The target is RNA 2',3'-cyclic phosphodiesterase from Eubacteriales.

Target sequence: MRLFISLNFDSEIKAKIYDIINKVKSNSIQGKFVNEEHIHLTLEFLGEIQKNRLNTIKEIMNELNFEAFTFGLTKVGYFKRPEGNIYWLGVENNDTLFNMQKKLHQSLIEKDFELENREYKPHITIGRKVILKDGFDTGELKDTLEKIKIDINKVDLMKSEFINGKLIHSLIYSKPL

Starting binder: QMTKEELREMLEEALEPALDIVFDYFGRSKSPSSVARGVRELMLYIKDYLEEMGLAGELTEEEMKEIAEEMFEDY

None of these binders has been made or assayed, so every structure and binding effect is a computed prediction.

What does Tyr25→Gln + Arg37→His + Leu44→Tyr + Asp48→Met do to the starting binder? Its loop residue Tyr25 touches target Glu44, Phe45, Glu116 and Arg118. In binder helix 2, Arg37 forms a salt bridge with target Glu116, while Leu44 and Asp48 contact target Arg2.

Prediction: Computed binding is about the same, so the starting binder remains the working design, the one each variant is built on and compared with. Two salt bridges go, but His37 hydrogen-bonds to target Glu116, and Tyr44 and Met48 lie against target Arg2, which may compensate.

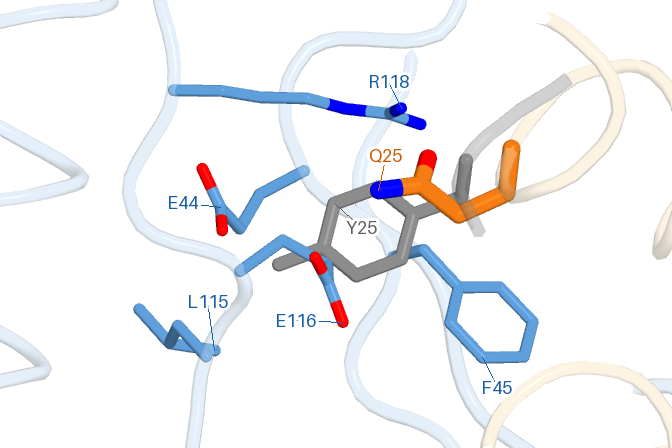
Tyr25→Gln near target Glu44, Phe45, Glu116 and Arg118, with the old side chain gray, the new one orange and target residues blue. Only one of the repeated predictions is pictured each time, with dashes for its possible hydrogen bonds; only those that persist from model to model count as bonds in the text.

What happens with Arg37→Phe alone? The arginine rests against target Glu114 and pairs with Glu116.

Prediction: The mutation is predicted to impair binding and is dropped. Phe37 touches target Glu116 but offers neither a charge nor a hydrogen bond, suggesting that this acidic patch prefers a polar partner.

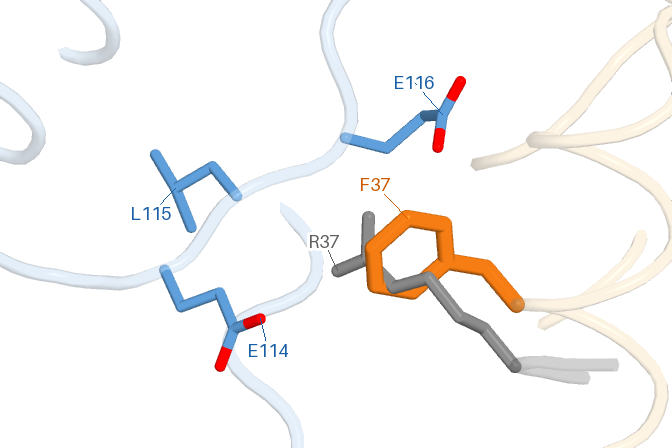
Arg37→Phe beside target Glu114, Leu115 and Glu116.

How does Leu19→Ile + Arg28→Leu + Leu44→Glu + Tyr45→Phe fare? Leu19 in helix 1 touches target Arg128, and Arg28 in the loop meets target Phe79, Lys121 and His123. Leu44 and Tyr45 both contact target Arg2.

Prediction: Expected binding is similar, and the working design stays. Leu28 retains target Phe79 and His123, the new Glu44 only grazes target Arg2, and the new phenylalanine adds contact with target Phe45. Small gains and losses may cancel.

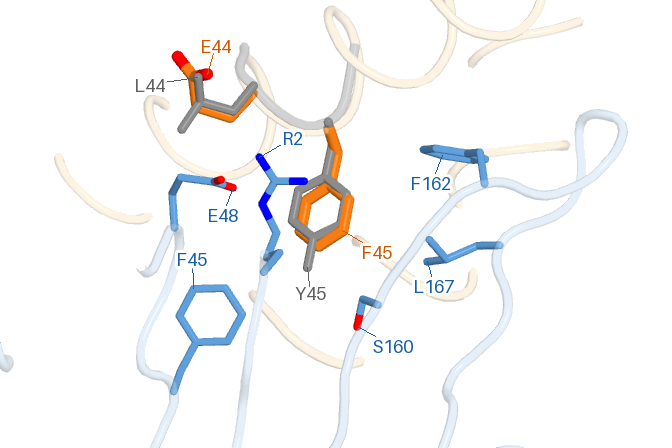
Tyr45→Phe + Leu44→Glu near target Arg2, Phe45, Glu48 and Ser160.

What follows from Leu15→Trp + Phe26→Asn + Glu41→Trp + Tyr45→Glu? Leu15 in helix 1 touches target Phe162, Phe26 in the loop and Glu41 in helix 2 meet target Phe45, and Tyr45 lies against target Arg2, Ser160 and Leu167.

Prediction: Predicted binding is weaker, and the variant is set aside. The binder shifts: Trp15 moves to target Phe33 and Val34, and Glu45 pairs with target Arg2, while binder Pro17 and Ile21 lose contacts. Disturbed helix 1 packing may be the cost, though no single mutation can be blamed.

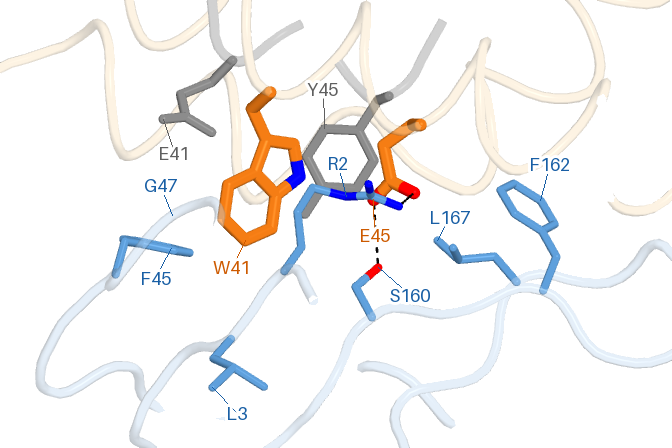
Tyr45→Glu + Glu41→Trp near target Arg2, Phe45, Gly47 and Ser160.

What does Phe26→Leu do? The loop's phenylalanine sits against target Phe45 and Glu116.

Prediction: Modelled binding hardly changes, and the mutation is not kept. Leu26 instead meets target Arg118, with a hydrogen bond from its backbone, so the ring appears dispensable.

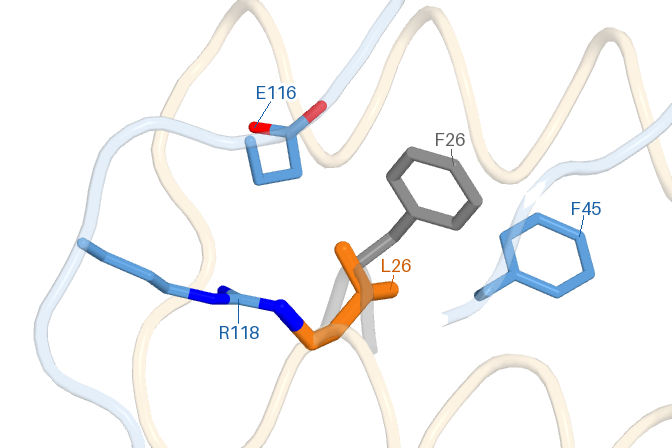
Phe26→Leu beside target Phe45, Glu116 and Arg118.

What about Leu19→Ile alone, where helix 1 leans on target Arg128?

Prediction: The variant is predicted to bind about as tightly, leaving the working design in place. Ile19 still touches that arginine, so side-chain branching seems to matter little here.

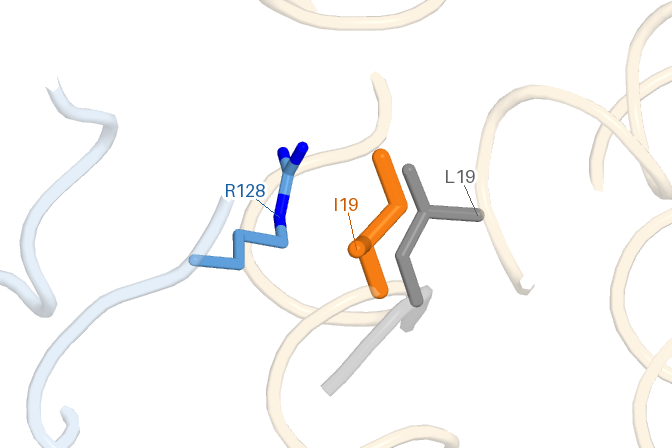
Leu19→Ile beside target Arg128.

How does Leu19→Phe affect the same contact with target Arg128?

Prediction: Predicted binding is again similar, and Leu19 stays. The ring also rests on the arginine, which apparently accepts several hydrophobic shapes.

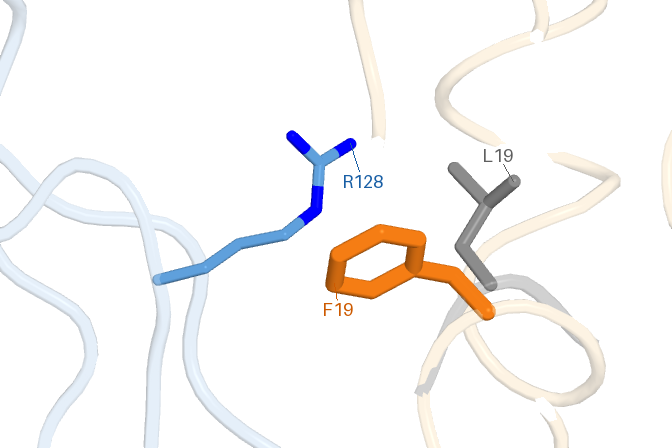
Leu19→Phe beside target Arg128.

What comes of Ala18→Ser + Ile21→Trp + Tyr25→His + Phe26→Ser? In helix 1, Ala18 brushes target Leu167, and Ile21 sits among target Phe4, His40, Phe45 and His169. Both loop rings touch target Phe45 and Glu116.

Prediction: Computed binding holds level, and nothing is carried forward. The binder repositions, with Ser18 on target Val34, Trp21 on target Phe4, Thr42 and Phe45, and Ser26 on target Phe79. His25 makes little contact, a loss the new arrangement may offset.

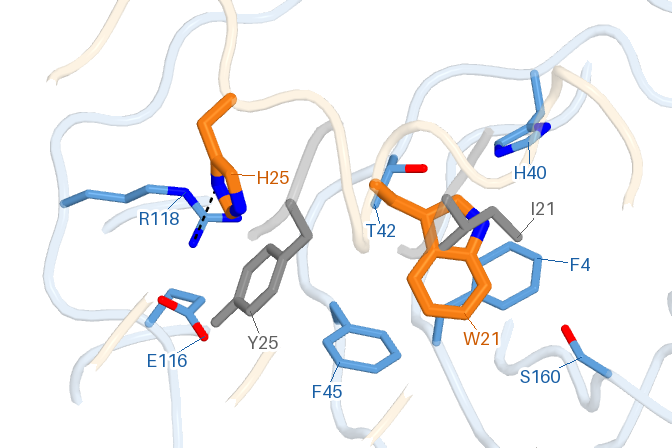
Ile21→Trp + Tyr25→His near target Phe4, Thr42, Phe45 and Arg118.

What is the effect of Glu16→Trp? This helix 1 glutamate forms a salt bridge with target Arg128.

Prediction: Predicted binding is essentially unchanged, so the working design stands. Trp16 lies against target Lys32 and Arg128, and its backbone hydrogen-bonds to the latter, plausibly making up for the lost charge pair.

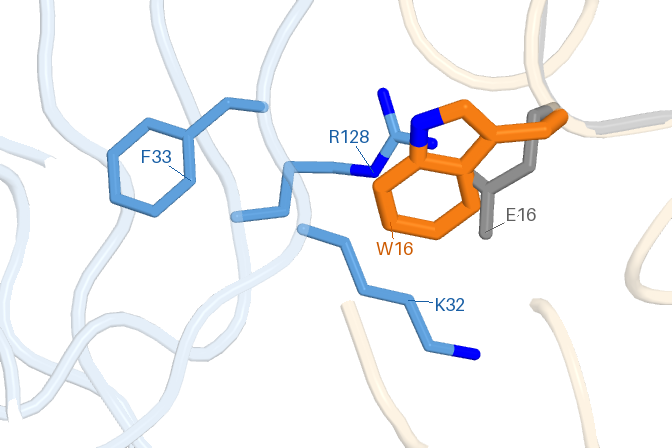
Glu16→Trp beside target Lys32, Phe33 and Arg128.

How does Arg28→Gln fare? The loop arginine touches target Phe79, Lys121 and His123 and hydrogen-bonds to the Lys121 backbone.

Prediction: This mutation is predicted to improve binding and enters the working design. Gln28 hydrogen-bonds to target Arg118. A neutral, polar side chain may suit these basic surroundings; charge removal alone may not suffice, since the earlier variant containing Leu28 shows no gain.

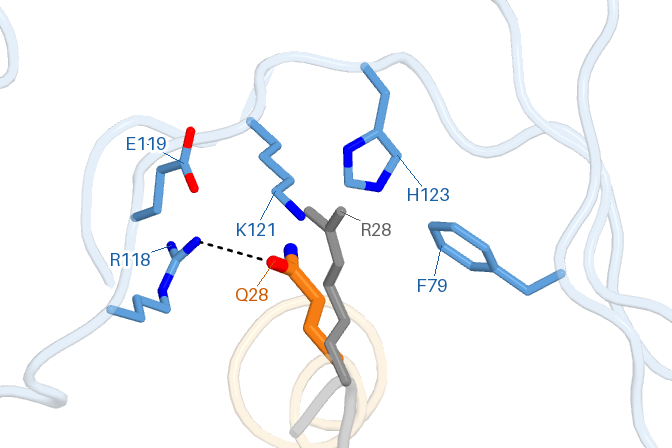
Arg28→Gln near target Phe79, Arg118, Lys121 and His123.

With Gln28 in place, what does Phe26→Pro do? The ring still touches target Phe45 and Glu116.

Prediction: Expected binding is about the same, and the variant is not adopted. Pro26 meets target His123, and binder Asp20 reaches target Thr125. Helix 1 loses other contacts, so the exchange looks even.

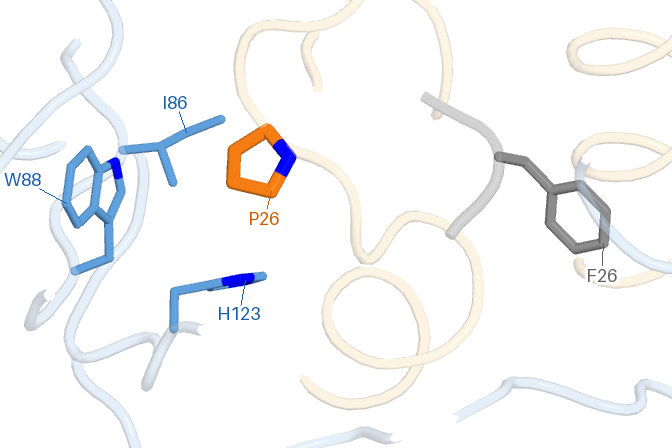
Phe26→Pro near target Ile86, Trp88 and His123, with the old binder overlaid on the new pose.

What results from Glu16→Trp + Ile21→Leu + Phe26→Pro + Glu52→Asp? Glu16 now hydrogen-bonds to target His38, Ile21 touches target Phe4, His40, Phe45 and His169, and Phe26 meets target Phe45 and Glu116. Glu52 in helix 2 bonds to the backbone of target Asn164 and Gly165.

Prediction: The variant is predicted to bind more tightly and becomes the working design. Trp16 spreads over target Lys32, Phe33, Val34 and Arg128, Leu21 keeps both target phenylalanines, Pro26 settles on target Phe79 and Ile86, and Asp52 preserves the backbone bonds. Trp16 and Pro26 each make little difference in their single variants, so the gain may come from combined hydrophobic packing or from the other two mutations.

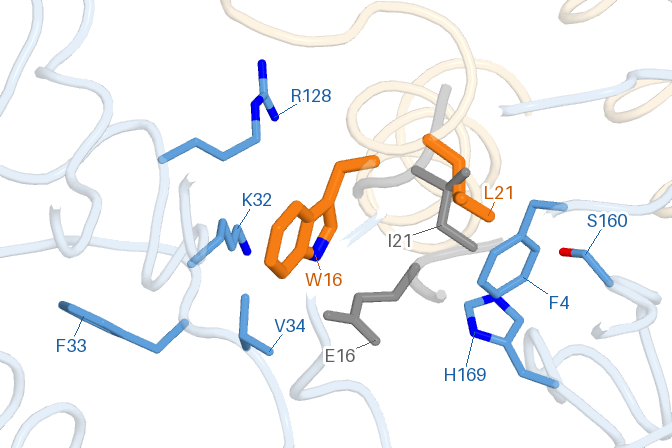
Ile21→Leu + Glu16→Trp near target Phe4, Lys32, Phe33, Val34 and Arg128.

What happens with Tyr25→Asn? In the working design, this loop tyrosine lies against target Phe79, Lys121 and His123.

Prediction: Modelled binding is comparable, and Tyr25 stays. Asn25 touches target Arg118 and hydrogen-bonds to the backbone of target Glu119, perhaps replacing what the ring supplies.

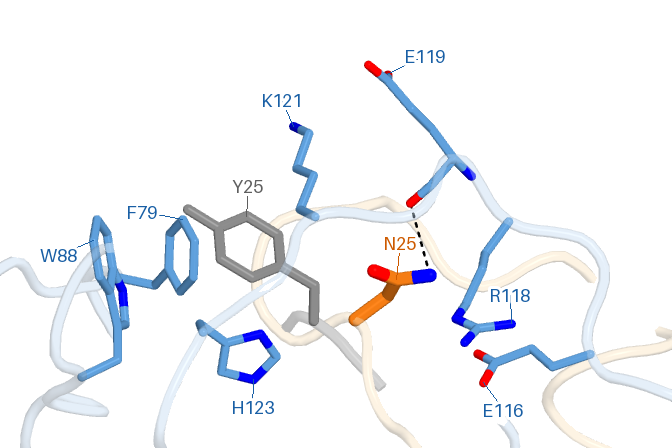
Tyr25→Asn near target Phe79, Arg118, Glu119 and His123.

What does Glu13→Gly + Trp16→Phe + Pro17→Lys + Pro26→Lys do? In helix 1, Glu13 pairs with target Lys32, Trp16 covers the patch around target Phe33, and Pro17 touches target His38 and Leu167. Pro26 rests on target Phe79 and Ile86.

Prediction: Predicted binding is far weaker, and the variant is discarded. It cannot be placed reliably on the target, so no new contacts explain the result. Glycine may loosen the helix, and the lysines may be repelled by a basic surface, but neither effect is isolated.

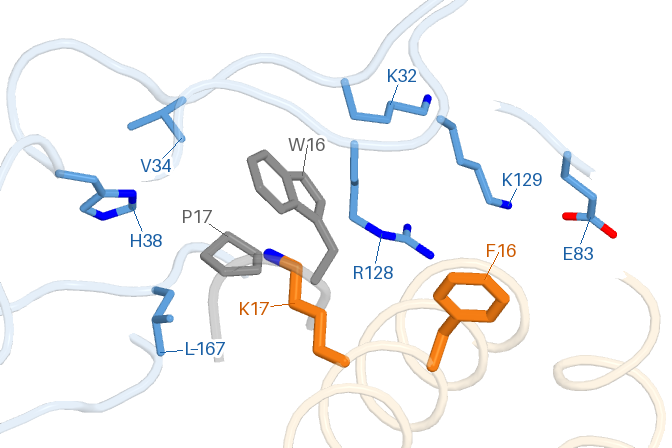
Trp16→Phe + Pro17→Lys overlaid on the earlier design's pose, near target Lys32, His38, Arg128 and Leu167.

How does Val22→Ile + Tyr25→Lys + Pro26→Tyr + Asp52→Leu fare? Val22 in helix 1 touches target Phe45, Tyr25 and Pro26 share target Phe79, and Asp52 bonds to the backbone of target Asn164 and Gly165.

Prediction: These mutations are predicted to impair binding and are not kept. Ile22 holds its contact, but Lys25 and Tyr26 move to target Phe45 and Glu116, and Leu52 lacks the aspartate's hydrogen bonds. Either the loop's relocation or those lost bonds could contribute.

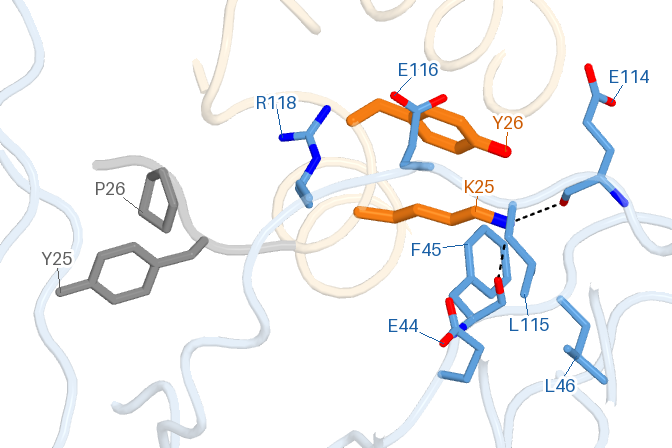
Tyr25→Lys + Pro26→Tyr near target Phe45, Leu115, Glu116 and Arg118, with the old binder overlaid on the new pose.

What follows from Glu13→Asp + Ile46→Met + Asp48→Glu + Asp74→Asn? Glu13 and Asp48 form salt bridges with target Lys32 and Arg2, respectively. Ile46 in helix 2 has no lasting target contact, and Asp74 in helix 3 just brushes target Arg81.

Prediction: Predicted binding is stronger, making this the working design. Both salt bridges survive, and binder Glu48 now also lies against target Glu161 and Phe162, hydrogen-bonding to the latter's backbone. Asp13 adds packing with target Lys32, while Met46 and Asn74 gain no contacts. Glutamate's longer reach is a plausible contributor, though the credit belongs to the set.

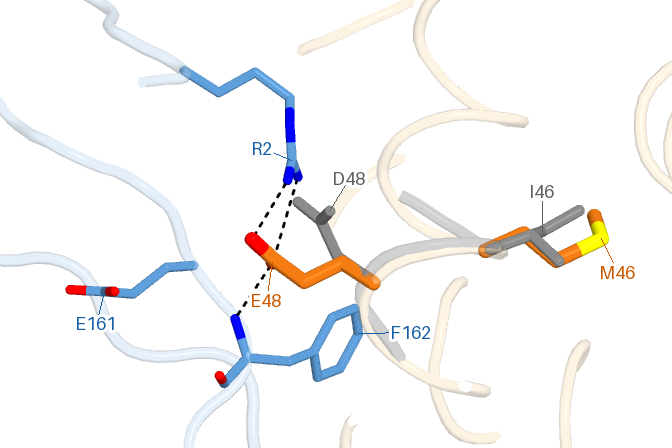
Asp48→Glu + Ile46→Met with target Arg2, Glu161 and Phe162.

What comes of Leu15→Met + Arg37→Thr + Tyr45→Phe + Tyr75→Phe? Leu15 touches target Phe162, Arg37 hydrogen-bonds to the backbone of target Phe45 and Glu114, and Tyr45 bonds to target Ser160. The backbone of terminal Tyr75 bonds to target Arg81.

Prediction: The variant is predicted to bind more weakly and is dropped. Met15 and Phe75 preserve their contacts, but Thr37 merely touches target Glu116, and binder Phe45 lacks the hydroxyl that bonds to target Ser160. The missing hydrogen bonds are a likely cause, although their separate effects are unknown.

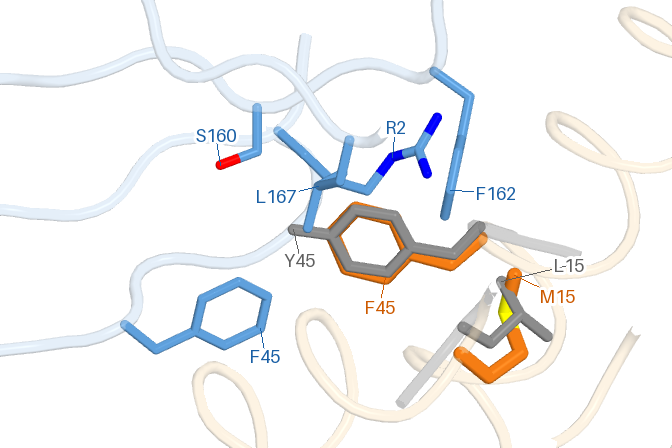
Tyr45→Phe + Leu15→Met near target Arg2, Ser160, Phe162 and Leu167.

The best design overall carries Glu13→Asp + Glu16→Trp + Ile21→Leu + Phe26→Pro + Arg28→Gln + Ile46→Met + Asp48→Glu + Glu52→Asp + Asp74→Asn and is predicted to bind far more tightly than the starting binder.

Its sequence: QMTKEELREMLEDALWPALDLVFDYPGQSKSPSSVARGVRELMLYMKEYLEDMGLAGELTEEEMKEIAEEMFENY

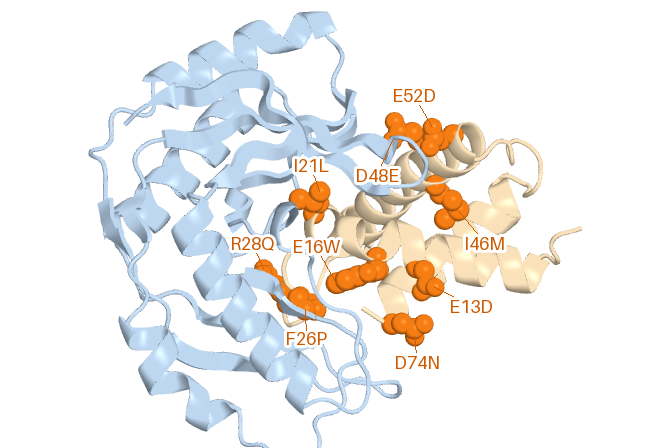
The final complex, with the target pale blue, the binder pale orange and side chains that differ from the start as orange spheres.

For this target, the predictions favor hydrophobic packing bordered by well-matched polar groups. In binder helix 1, Trp16 covers target Phe33, Val34 and Arg128, and Leu21 meets target Phe4 and Phe45. In the loop, Pro26 rests on target Phe79 and Ile86, while neutral, polar Gln28 is the only mutation predicted to help on its own. Acidic side chains at binder positions 13 and 48 pair with target Lys32 and Arg2. Along helix 2, the favored designs keep hydrogen bonds from Arg37 to the region of target Glu114, from Tyr45 to target Ser160, and from Asp52 to the backbone of target Asn164 and Gly165.

Binder position 19 tolerates several hydrophobic side chains, and position 25 accepts a small amide. The predictions disfavor phenylalanine at position 37. Less certainly, because the mutations come in groups, they argue against removing hydrogen-bonding groups at positions 45 and 52, placing tryptophans at 15 and 41, or combining glycine at 13 with lysines at 17 and 26.